User: I have a minibinder designed against an ArsR family transcriptional regulator.

Target sequence: MVVDEGVEEAEARTDRLFQALADTTRRDILRRCVREDLSVSRLAEAYPMSFAAVQKHVAVLQRAGLVVKERRGREQLVRADPDALGRARRALDGLEAAWRGRVERMSGLLAEAPETESEAQQSTEGRSR

Starting design: MNNLNPAERRLLEKFYAVLAAYIEDIAPPGDEKILMEELDRIRAAGDMDAFVELWRRFKKRYL

Backbone model:
């Protein structure tokens, strides 16, 4: 029995990306890290929240593959993955394709199972005895 | 007007989160506000076709 692991992994990857980007603060953190490498301490200076809260936001971004931590001397800097926006673009294109495919399948189902013919045939037999 | 089932609503929320990130990073500030207001209206209306069209227009103009 073969499971479609590629589809499940793509959906899981998209869900992690969605979760990471659903929060305005995490989107702003990512935006800053695209522009320069920043320590968590430097990032925390920009937000009205604790250092630990900023660390949790960074961990969510890291799990989604949107940032990486890079050791530079004794510091750990947060750096945007160079392809972070590329991943976001591919996720949007994938969602667009899934939506268009859903609409096409719905149109095909209506055409292949014409409710008038099937319903008229069954309904006529059921109603007009 | 578009009505979404629960699966479609989840898809819409994914679109929203990722497109918001793109608008906030790429769009100029004047355009950012207008685009985010449009995105918020589309999300509230549940209009997946409008989401797809906004993404297409955004790609053409900024990408």
């Amino acid at each position: 029995m073969v499971v479609d692991e590629g589809v499940e992994e793509a959906e899981a990857r998209t869900d992690r990306l969605f979760q990471a980007l659903a929060d305005t603060t995490r989107r702003d953190i990512l935006r800053r890290c695209v522009r320069e490498d920043l320590s968590v301490s430097r990032l925390a200076e920009a937000y009205p929240m604790s250092f630990a809260a900023v660390q949790k936001h960074v961990a969510v971004l890291q799990r989604a593959g949107l940032v990486v931590k890079e050791r530079r001397g004794r510091e750990q800097l947060v750096r945007a993955d160079p392809d972070a926006l590329g991943r976001a673009r591919r996720a949007l294109d994938g969602l667009e394709a899934a939506w268009r495919g859903r609409v096409e399948r719905m149109s095909g189902l209506l055409a292949e199972a014409p409710e008038t013919e099937s319903e008229a045939q069954q309904s006529t037999e059921g109603r007009s005895r | 007007m578009n009505n979404l089932n629960p699966a479609e609503r989840r898809l819409l929320e994914k679109f929203y989160a990722v497109l918001a990130a793109y608008i906030e990073d790429i769009a100029p500030p004047g355009d950012e506000k207008i685009l985010m207001e449009e995105l918020d209206r589309i999300r509230a209306a549940g209009d997946m076709d409008a989401f797809v069209e906004l993404w297409r227009r955004f790609k053409k103009r900024y990408l």

How does the design sit on the target?

Expert: The binder's first helix lies across a helical surface that includes the target's Phe18, Leu21, Arg27, Ala88 and Leu92. Its third helix meets the target's Asp93, Glu96 and Trp99. All structures and outcomes here are computed, so they are plausible predictions that no measurement has confirmed.

User: What happens with Tyr22Leu, in the binder's first helix?

Expert: This mutant is predicted to bind far better and becomes the incumbent, the design that further mutations build on. The tyrosine lies against target Leu85, Ala88, Arg89 and Leu92 and hydrogen-bonds to the Leu85 backbone. Leucine keeps only Ala88, while binder Arg56 gains a salt bridge to target Glu96. The contacts hardly explain so large a gain, though a smaller side chain may let the helices settle together more comfortably.

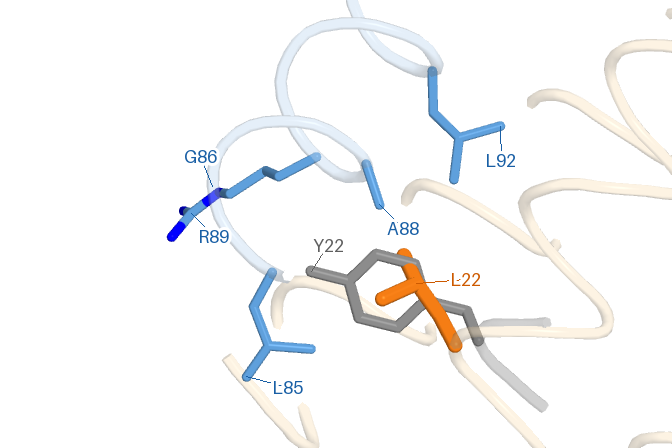
Tyr22Leu, with the old side chain in gray, the new one in orange, and target Leu85, Ala88, Arg89 and Leu92 in blue. Here and below, any dashes link polar atoms that lie close in one sampled model; only those that persist from model to model count as bonds in the text.

User: And Asp25Ile, a turn farther along?

Expert: It ranks higher and is carried forward. Aspartate only grazes target Arg31, Val34 and Leu85, whereas isoleucine rests against these and Leu30, and its backbone hydrogen-bonds to target Arg35. Covering this largely nonpolar patch seems to outweigh a lost salt bridge between binder Glu32 and target Arg31.

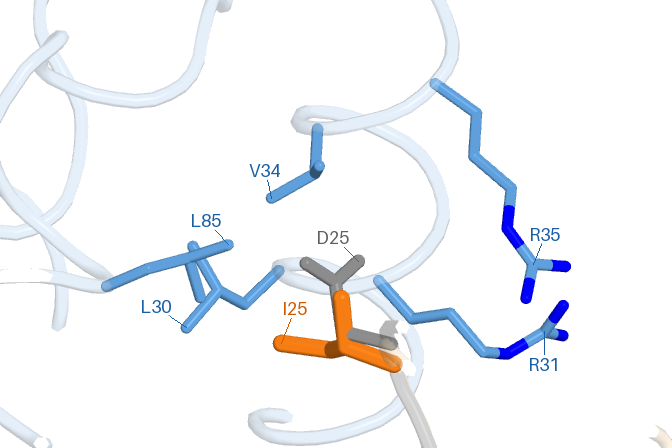
Asp25Ile beside target Leu30, Arg31, Val34, Arg35 and Leu85.

User: What about Ala17Gly, Phe51Leu and Trp55Leu together?

Expert: Predicted binding is far worse, so the incumbent stays. Glycine gives up alanine's contact with target Leu21. In the binder's third helix, Leu51 loses the ring's contacts with target Leu92 and Leu95, while Leu55 keeps Leu92 but loses Arg89, Glu96 and the hydrogen bond to Asp93. The whole binder also shifts. Lost bulk and a more flexible helix are plausible causes, but no one mutation can be blamed.

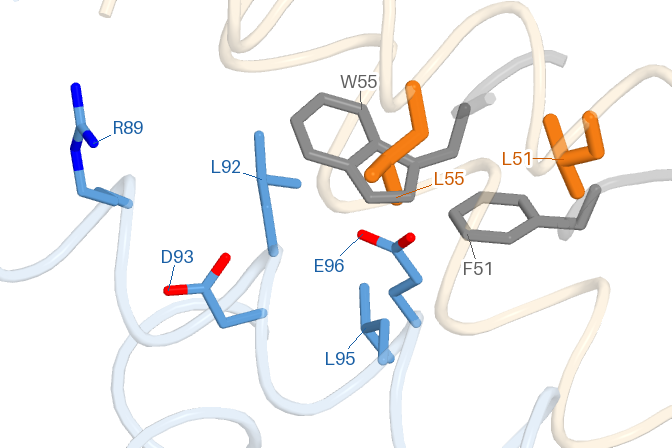
Trp55Leu and Phe51Leu opposite target Arg89, Leu92, Asp93, Leu95 and Glu96.

User: How does Ile25Arg fare?

Expert: It ranks far below the incumbent. Of isoleucine's partners on the target, arginine retains only Val34, and binder Leu22 loses a contact it has in the incumbent with target Leu85. A positive charge probably suits neither the nonpolar patch nor the target's neighboring Arg31 and Arg35.

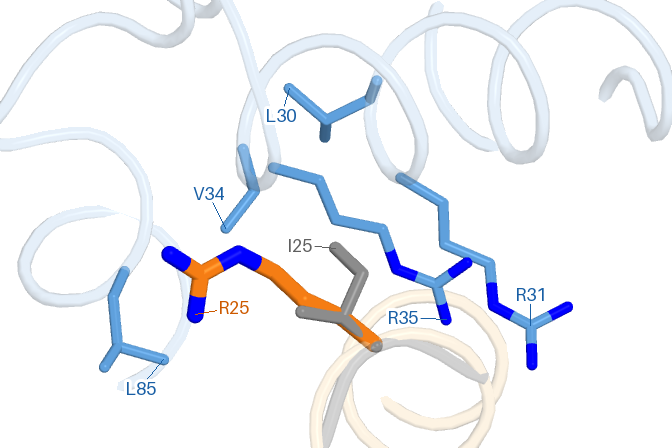
Ile25Arg with target Leu30, Arg31, Val34, Arg35 and Leu85.

User: What does Glu8Asp do, near the start of the first helix?

Expert: The ranking is about the same, and the incumbent keeps glutamate. Either acid forms a salt bridge with target Arg102, so the shorter reach appears sufficient. Binder Glu32 also pairs with target Arg31 again, without evident benefit.

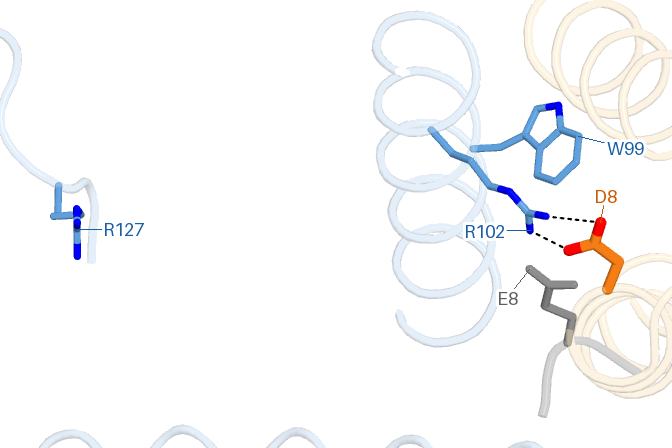
Glu8Asp near target Trp99 and Arg102.

User: And Arg56Lys, in the third helix?

Expert: Predicted binding is essentially unchanged, so arginine stays. In the incumbent it sits near the like charge of target Arg100. Lysine instead leans on target Glu96, and binder Lys59 picks up target Arg89, but these adjustments seem to matter little.

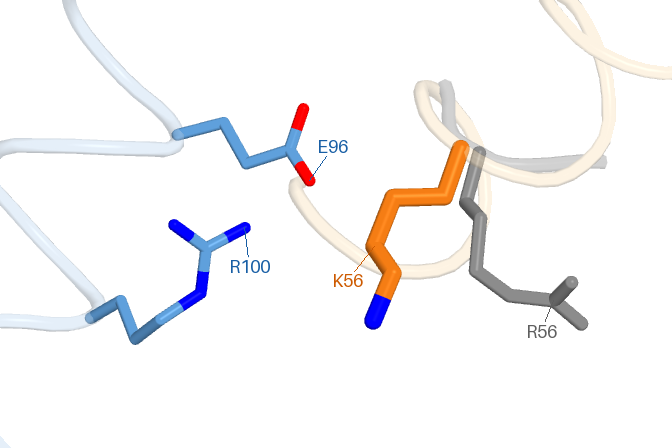
Arg56Lys alongside target Glu96 and Arg100.

User: What comes of combining Lys14Val, Phe15Trp and Ala17Asn?

Expert: This mutant ranks lower and is set aside. Valine still touches target Phe18 but cannot make lysine's salt bridge to Asp15. Tryptophan keeps target Leu95 and reaches Trp99, abandoning Phe18, Ala91 and Leu92. Asparagine holds target Leu21, adds Ala22 and hydrogen-bonds to Arg27. The losses along this first helix apparently outweigh the gains, though their separate effects are unknown.

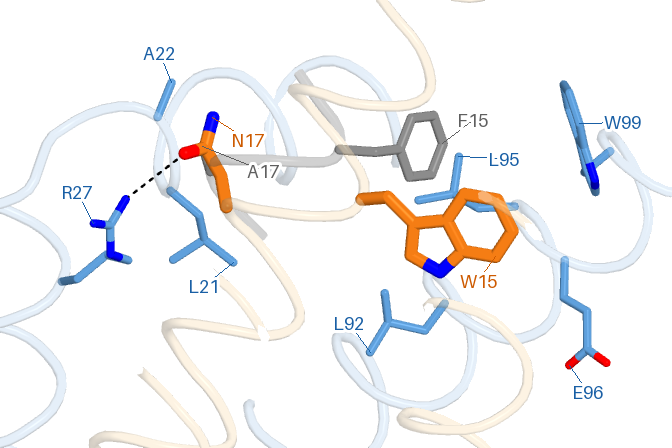
Phe15Trp and Ala17Asn with target Leu21, Ala22, Arg27, Leu92, Leu95 and Trp99.

User: How about Val52Trp?

Expert: It is predicted to bind worse. Valine, in the third helix, fits against target Glu96 and Trp99. Tryptophan keeps Glu96 but trades Trp99 for Leu92 and Leu95, while binder Leu11 loses target Leu95 and binder Phe15 loses target Leu92. The large ring seems to compete for surface that the first helix already covers.

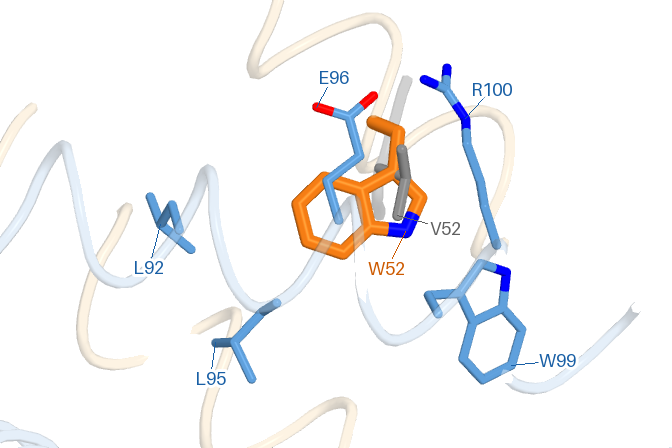
Val52Trp among target Leu92, Leu95, Glu96 and Trp99.

User: What is the effect of Val18Thr?

Expert: It ranks about level with the incumbent, which stays. Valine sits midway along the first helix, against target Leu17, Phe18, Ala88 and Leu92. Threonine keeps Ala88 and Leu92 and exchanges the others for Leu21, while contacts form elsewhere, including binder Leu22 with target Leu92. Its branched shape resembles valine's, which may make the hydroxyl tolerable in nonpolar surroundings.

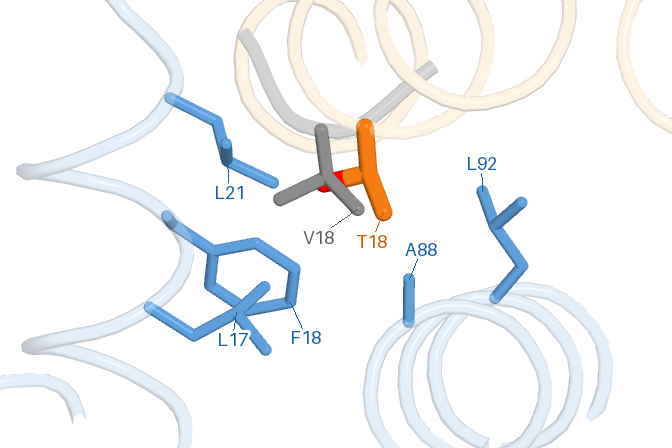
Val18Thr amid target Leu17, Phe18, Leu21, Ala88 and Leu92.

User: And next door, Leu19Val?

Expert: That mutant ranks lower. Both side chains touch target Leu92, so the local contact does not explain the drop. Binder Phe15 gains target Glu96 while binder Leu22 loses target Leu85, which may reflect a less favorable seating of the helix.

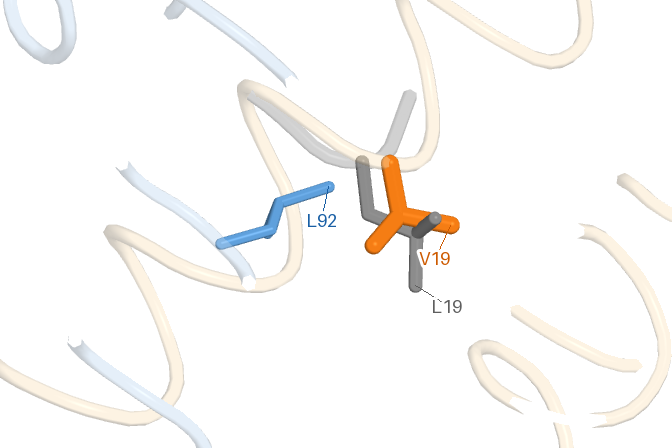
Leu19Val next to target Leu92.

User: What does Phe15Ile do?

Expert: It worsens predicted binding. The phenylalanine ring spans target Phe18, Ala91, Leu92 and Leu95, but isoleucine reaches only the leucines. Being hydrophobic seems insufficient here without the breadth to link these parts of the target.

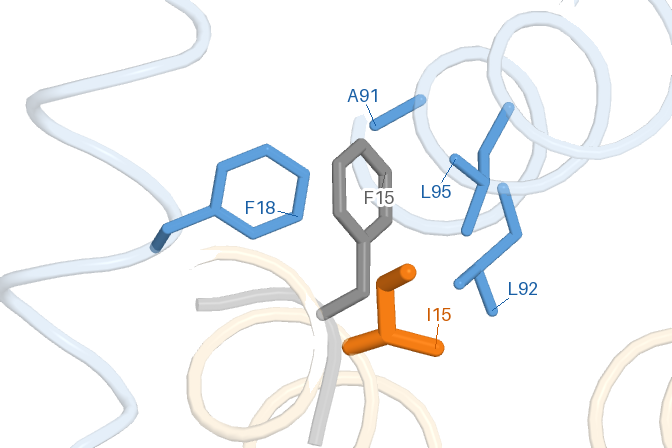
Phe15Ile facing target Phe18, Ala91, Leu92 and Leu95.

User: How does Glu24Gln compare?

Expert: It makes no appreciable difference to the ranking and is not kept. Glutamate, late in the first helix, forms a salt bridge with target Arg27. Glutamine hydrogen-bonds to that arginine and, through its backbone, to target Arg35. Neutral polar contacts can apparently stand in for the charge pair.

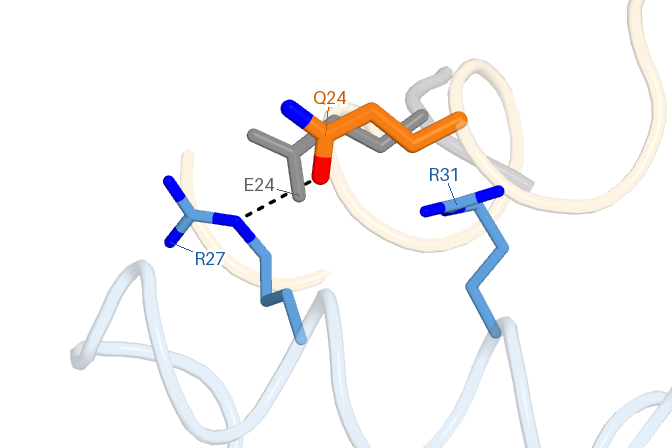
Glu24Gln near target Arg27 and Arg31.

User: What about Arg56Leu?

Expert: The mutant is predicted to bind about as well as the incumbent, which remains in place. Leucine removes the positive charge near target Arg100 and rests on Glu96. As with lysine, little changes, suggesting that any repulsion there costs little.

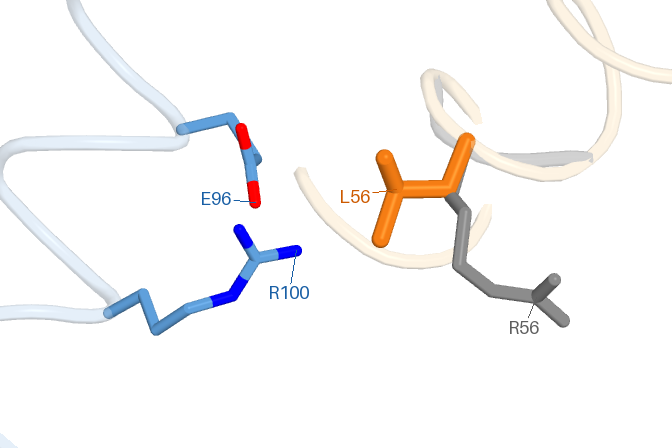
Arg56Leu beside target Glu96 and Arg100.

User: And Phe15Val?

Expert: It ranks lower. Like isoleucine, valine holds target Leu92 and Leu95 but misses Phe18 and Ala91. These single mutations together support the inference that the ring's reach matters.

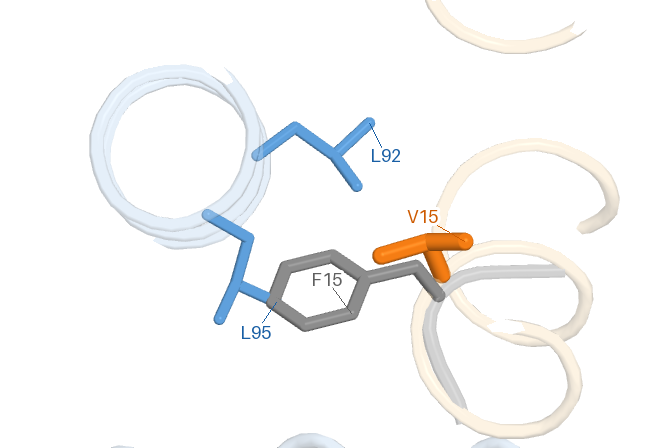
Phe15Val with target Leu92 and Leu95, the old binder overlaid on the new pose.

User: What happens with Val18Asn?

Expert: Predicted binding becomes far worse. Asparagine keeps only Leu92 of valine's target partners. Binder Ala17, Ala20 and Leu22 also lose target Leu21, Arg27 and Leu85, respectively, despite new contacts nearer the start of the helix. Asparagine is more polar than threonine and lacks its branch next to the backbone, so it probably fits this nonpolar site poorly.

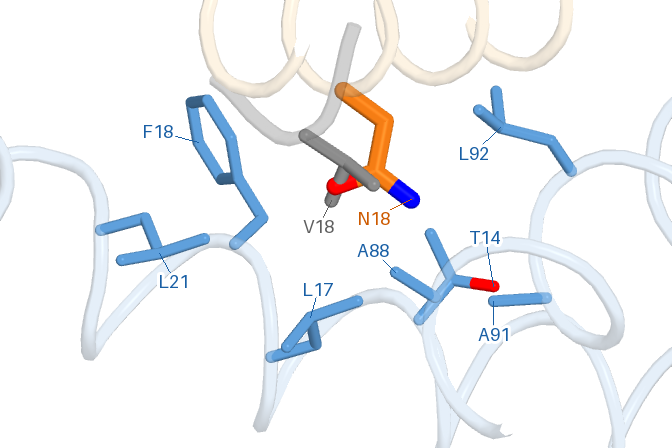
Val18Asn among target Leu17, Phe18, Leu21, Ala88 and Leu92.

User: How do Glu24Asp, Trp55Tyr and Arg56Glu do as a set?

Expert: They rank below the incumbent. Aspartate swaps the salt bridge with target Arg27 for one with Arg31 and comes near the negative Asp28. Tyrosine preserves much of tryptophan's role, including the hydrogen bond to target Asp93, and bonds to the Arg89 backbone. Glutamate pairs with target Arg100 but lies against the like-charged Glu96. Repulsion between acids could contribute, although the combination isolates no cause.

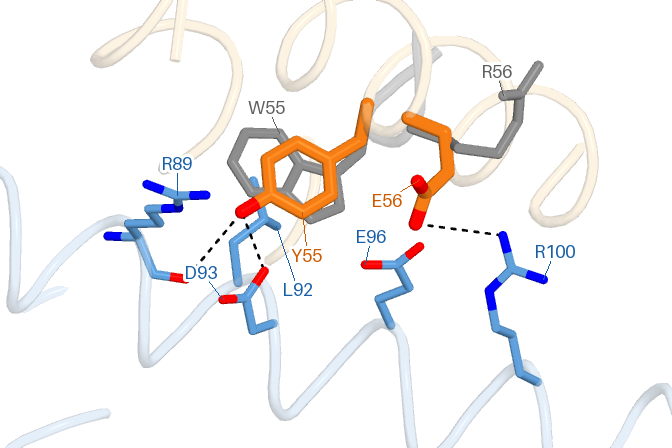
Trp55Tyr and Arg56Glu opposite target Arg89, Leu92, Asp93, Glu96 and Arg100.

User: And Val18Glu?

Expert: This one ranks far lower. Glutamate touches target Phe18 and Leu92 but loses Leu17 and Ala88, and the binder changes position. Some contacts form elsewhere, while binder Lys14, Ala17 and Leu19 part from target Phe18, Leu21 and Leu92, respectively. The likely cost is burying a charge with no partner.

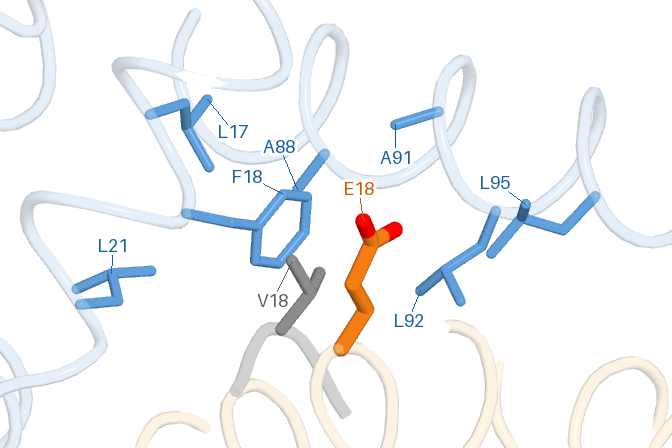
Val18Glu amid target Leu17, Phe18, Leu21, Ala88 and Leu92.

User: What does Phe51His change?

Expert: The ranking hardly moves, and the incumbent stays. Phenylalanine touches target Leu92 and Leu95, whereas histidine finds no lasting partner. Binder Lys14 gains target Leu95, and binder Lys59 loses its salt bridge to target Glu96. The contacts from position 51 therefore look dispensable.

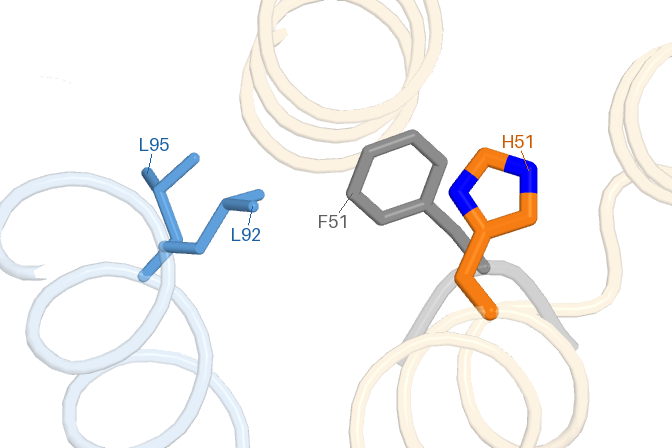
Phe51His near target Leu92 and Leu95.

User: What about Leu11Met, Val18Ile and Phe51Met together?

Expert: This mutant is predicted to bind better and becomes the incumbent. Binder Met11 meets target Trp99, where leucine meets Leu95. Binder Ile18 keeps target Leu17, Ala88 and Leu92 but not Phe18, which binder Glu13 now touches, and binder Met51 has no consistent contact. Binder Glu8 and Phe15 also settle against target Arg102 and Glu96, respectively. A slightly larger branched residue may fill the site around position 18 better, but the gain belongs to the set.

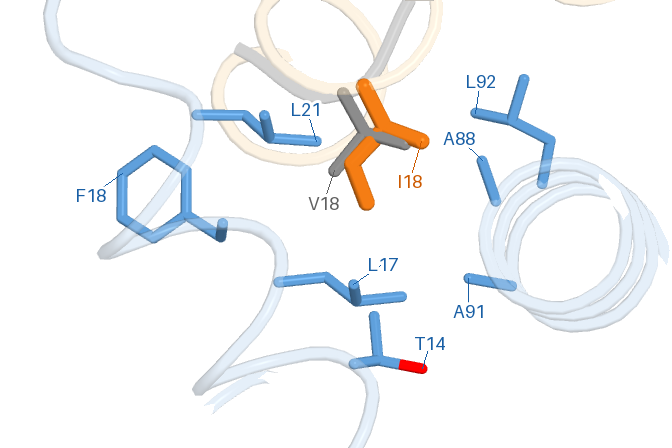
Val18Ile with target Leu17, Phe18, Leu21, Ala88 and Leu92.

User: Which design ranks highest overall?

Expert: The one carrying Leu11Met, Val18Ile, Tyr22Leu, Asp25Ile and Phe51Met. It is predicted to bind far better than the start, and its interface is modelled with confidence.

Final sequence: MNNLNPAERRMLEKFYAILAALIEIIAPPGDEKILMEELDRIRAAGDMDAMVELWRRFKKRYL

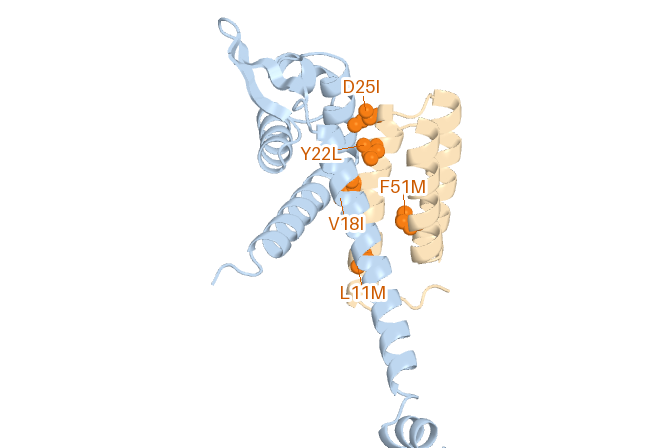
The whole final complex, with the target in pale blue, the binder in pale orange and the side chains that differ from the start as orange spheres.

User: What does this target want from a binder?

Expert: The predictions favor a nonpolar face on the binder's first helix, with each side chain sized to its site. That means phenylalanine at 15 against target Leu92 and Leu95, a compact branched residue such as isoleucine or valine at 18, leucine in preference to tyrosine at 22, and isoleucine at 25 on the patch around target Leu30, Val34 and Leu85. Leucine is favored over valine at 19.

On the third helix, they favor valine over tryptophan at 52. Binder Trp55, which covers target Leu92 and hydrogen-bonds to Asp93, looks worth keeping, although its replacements appear only in combinations. Salt bridges border this core, joining binder Glu8, Lys14, Glu24 and Lys59 to target Arg102, Asp15, Arg27 and the Asp93 and Glu96 pair, respectively. Binder positions 8, 24, 51 and 56 tolerate the single mutations tried.

The predictions argue against asparagine or glutamate at 18, a charge at 25, smaller aliphatic residues at 15, and bulk at 52 that displaces the binder's other contacts.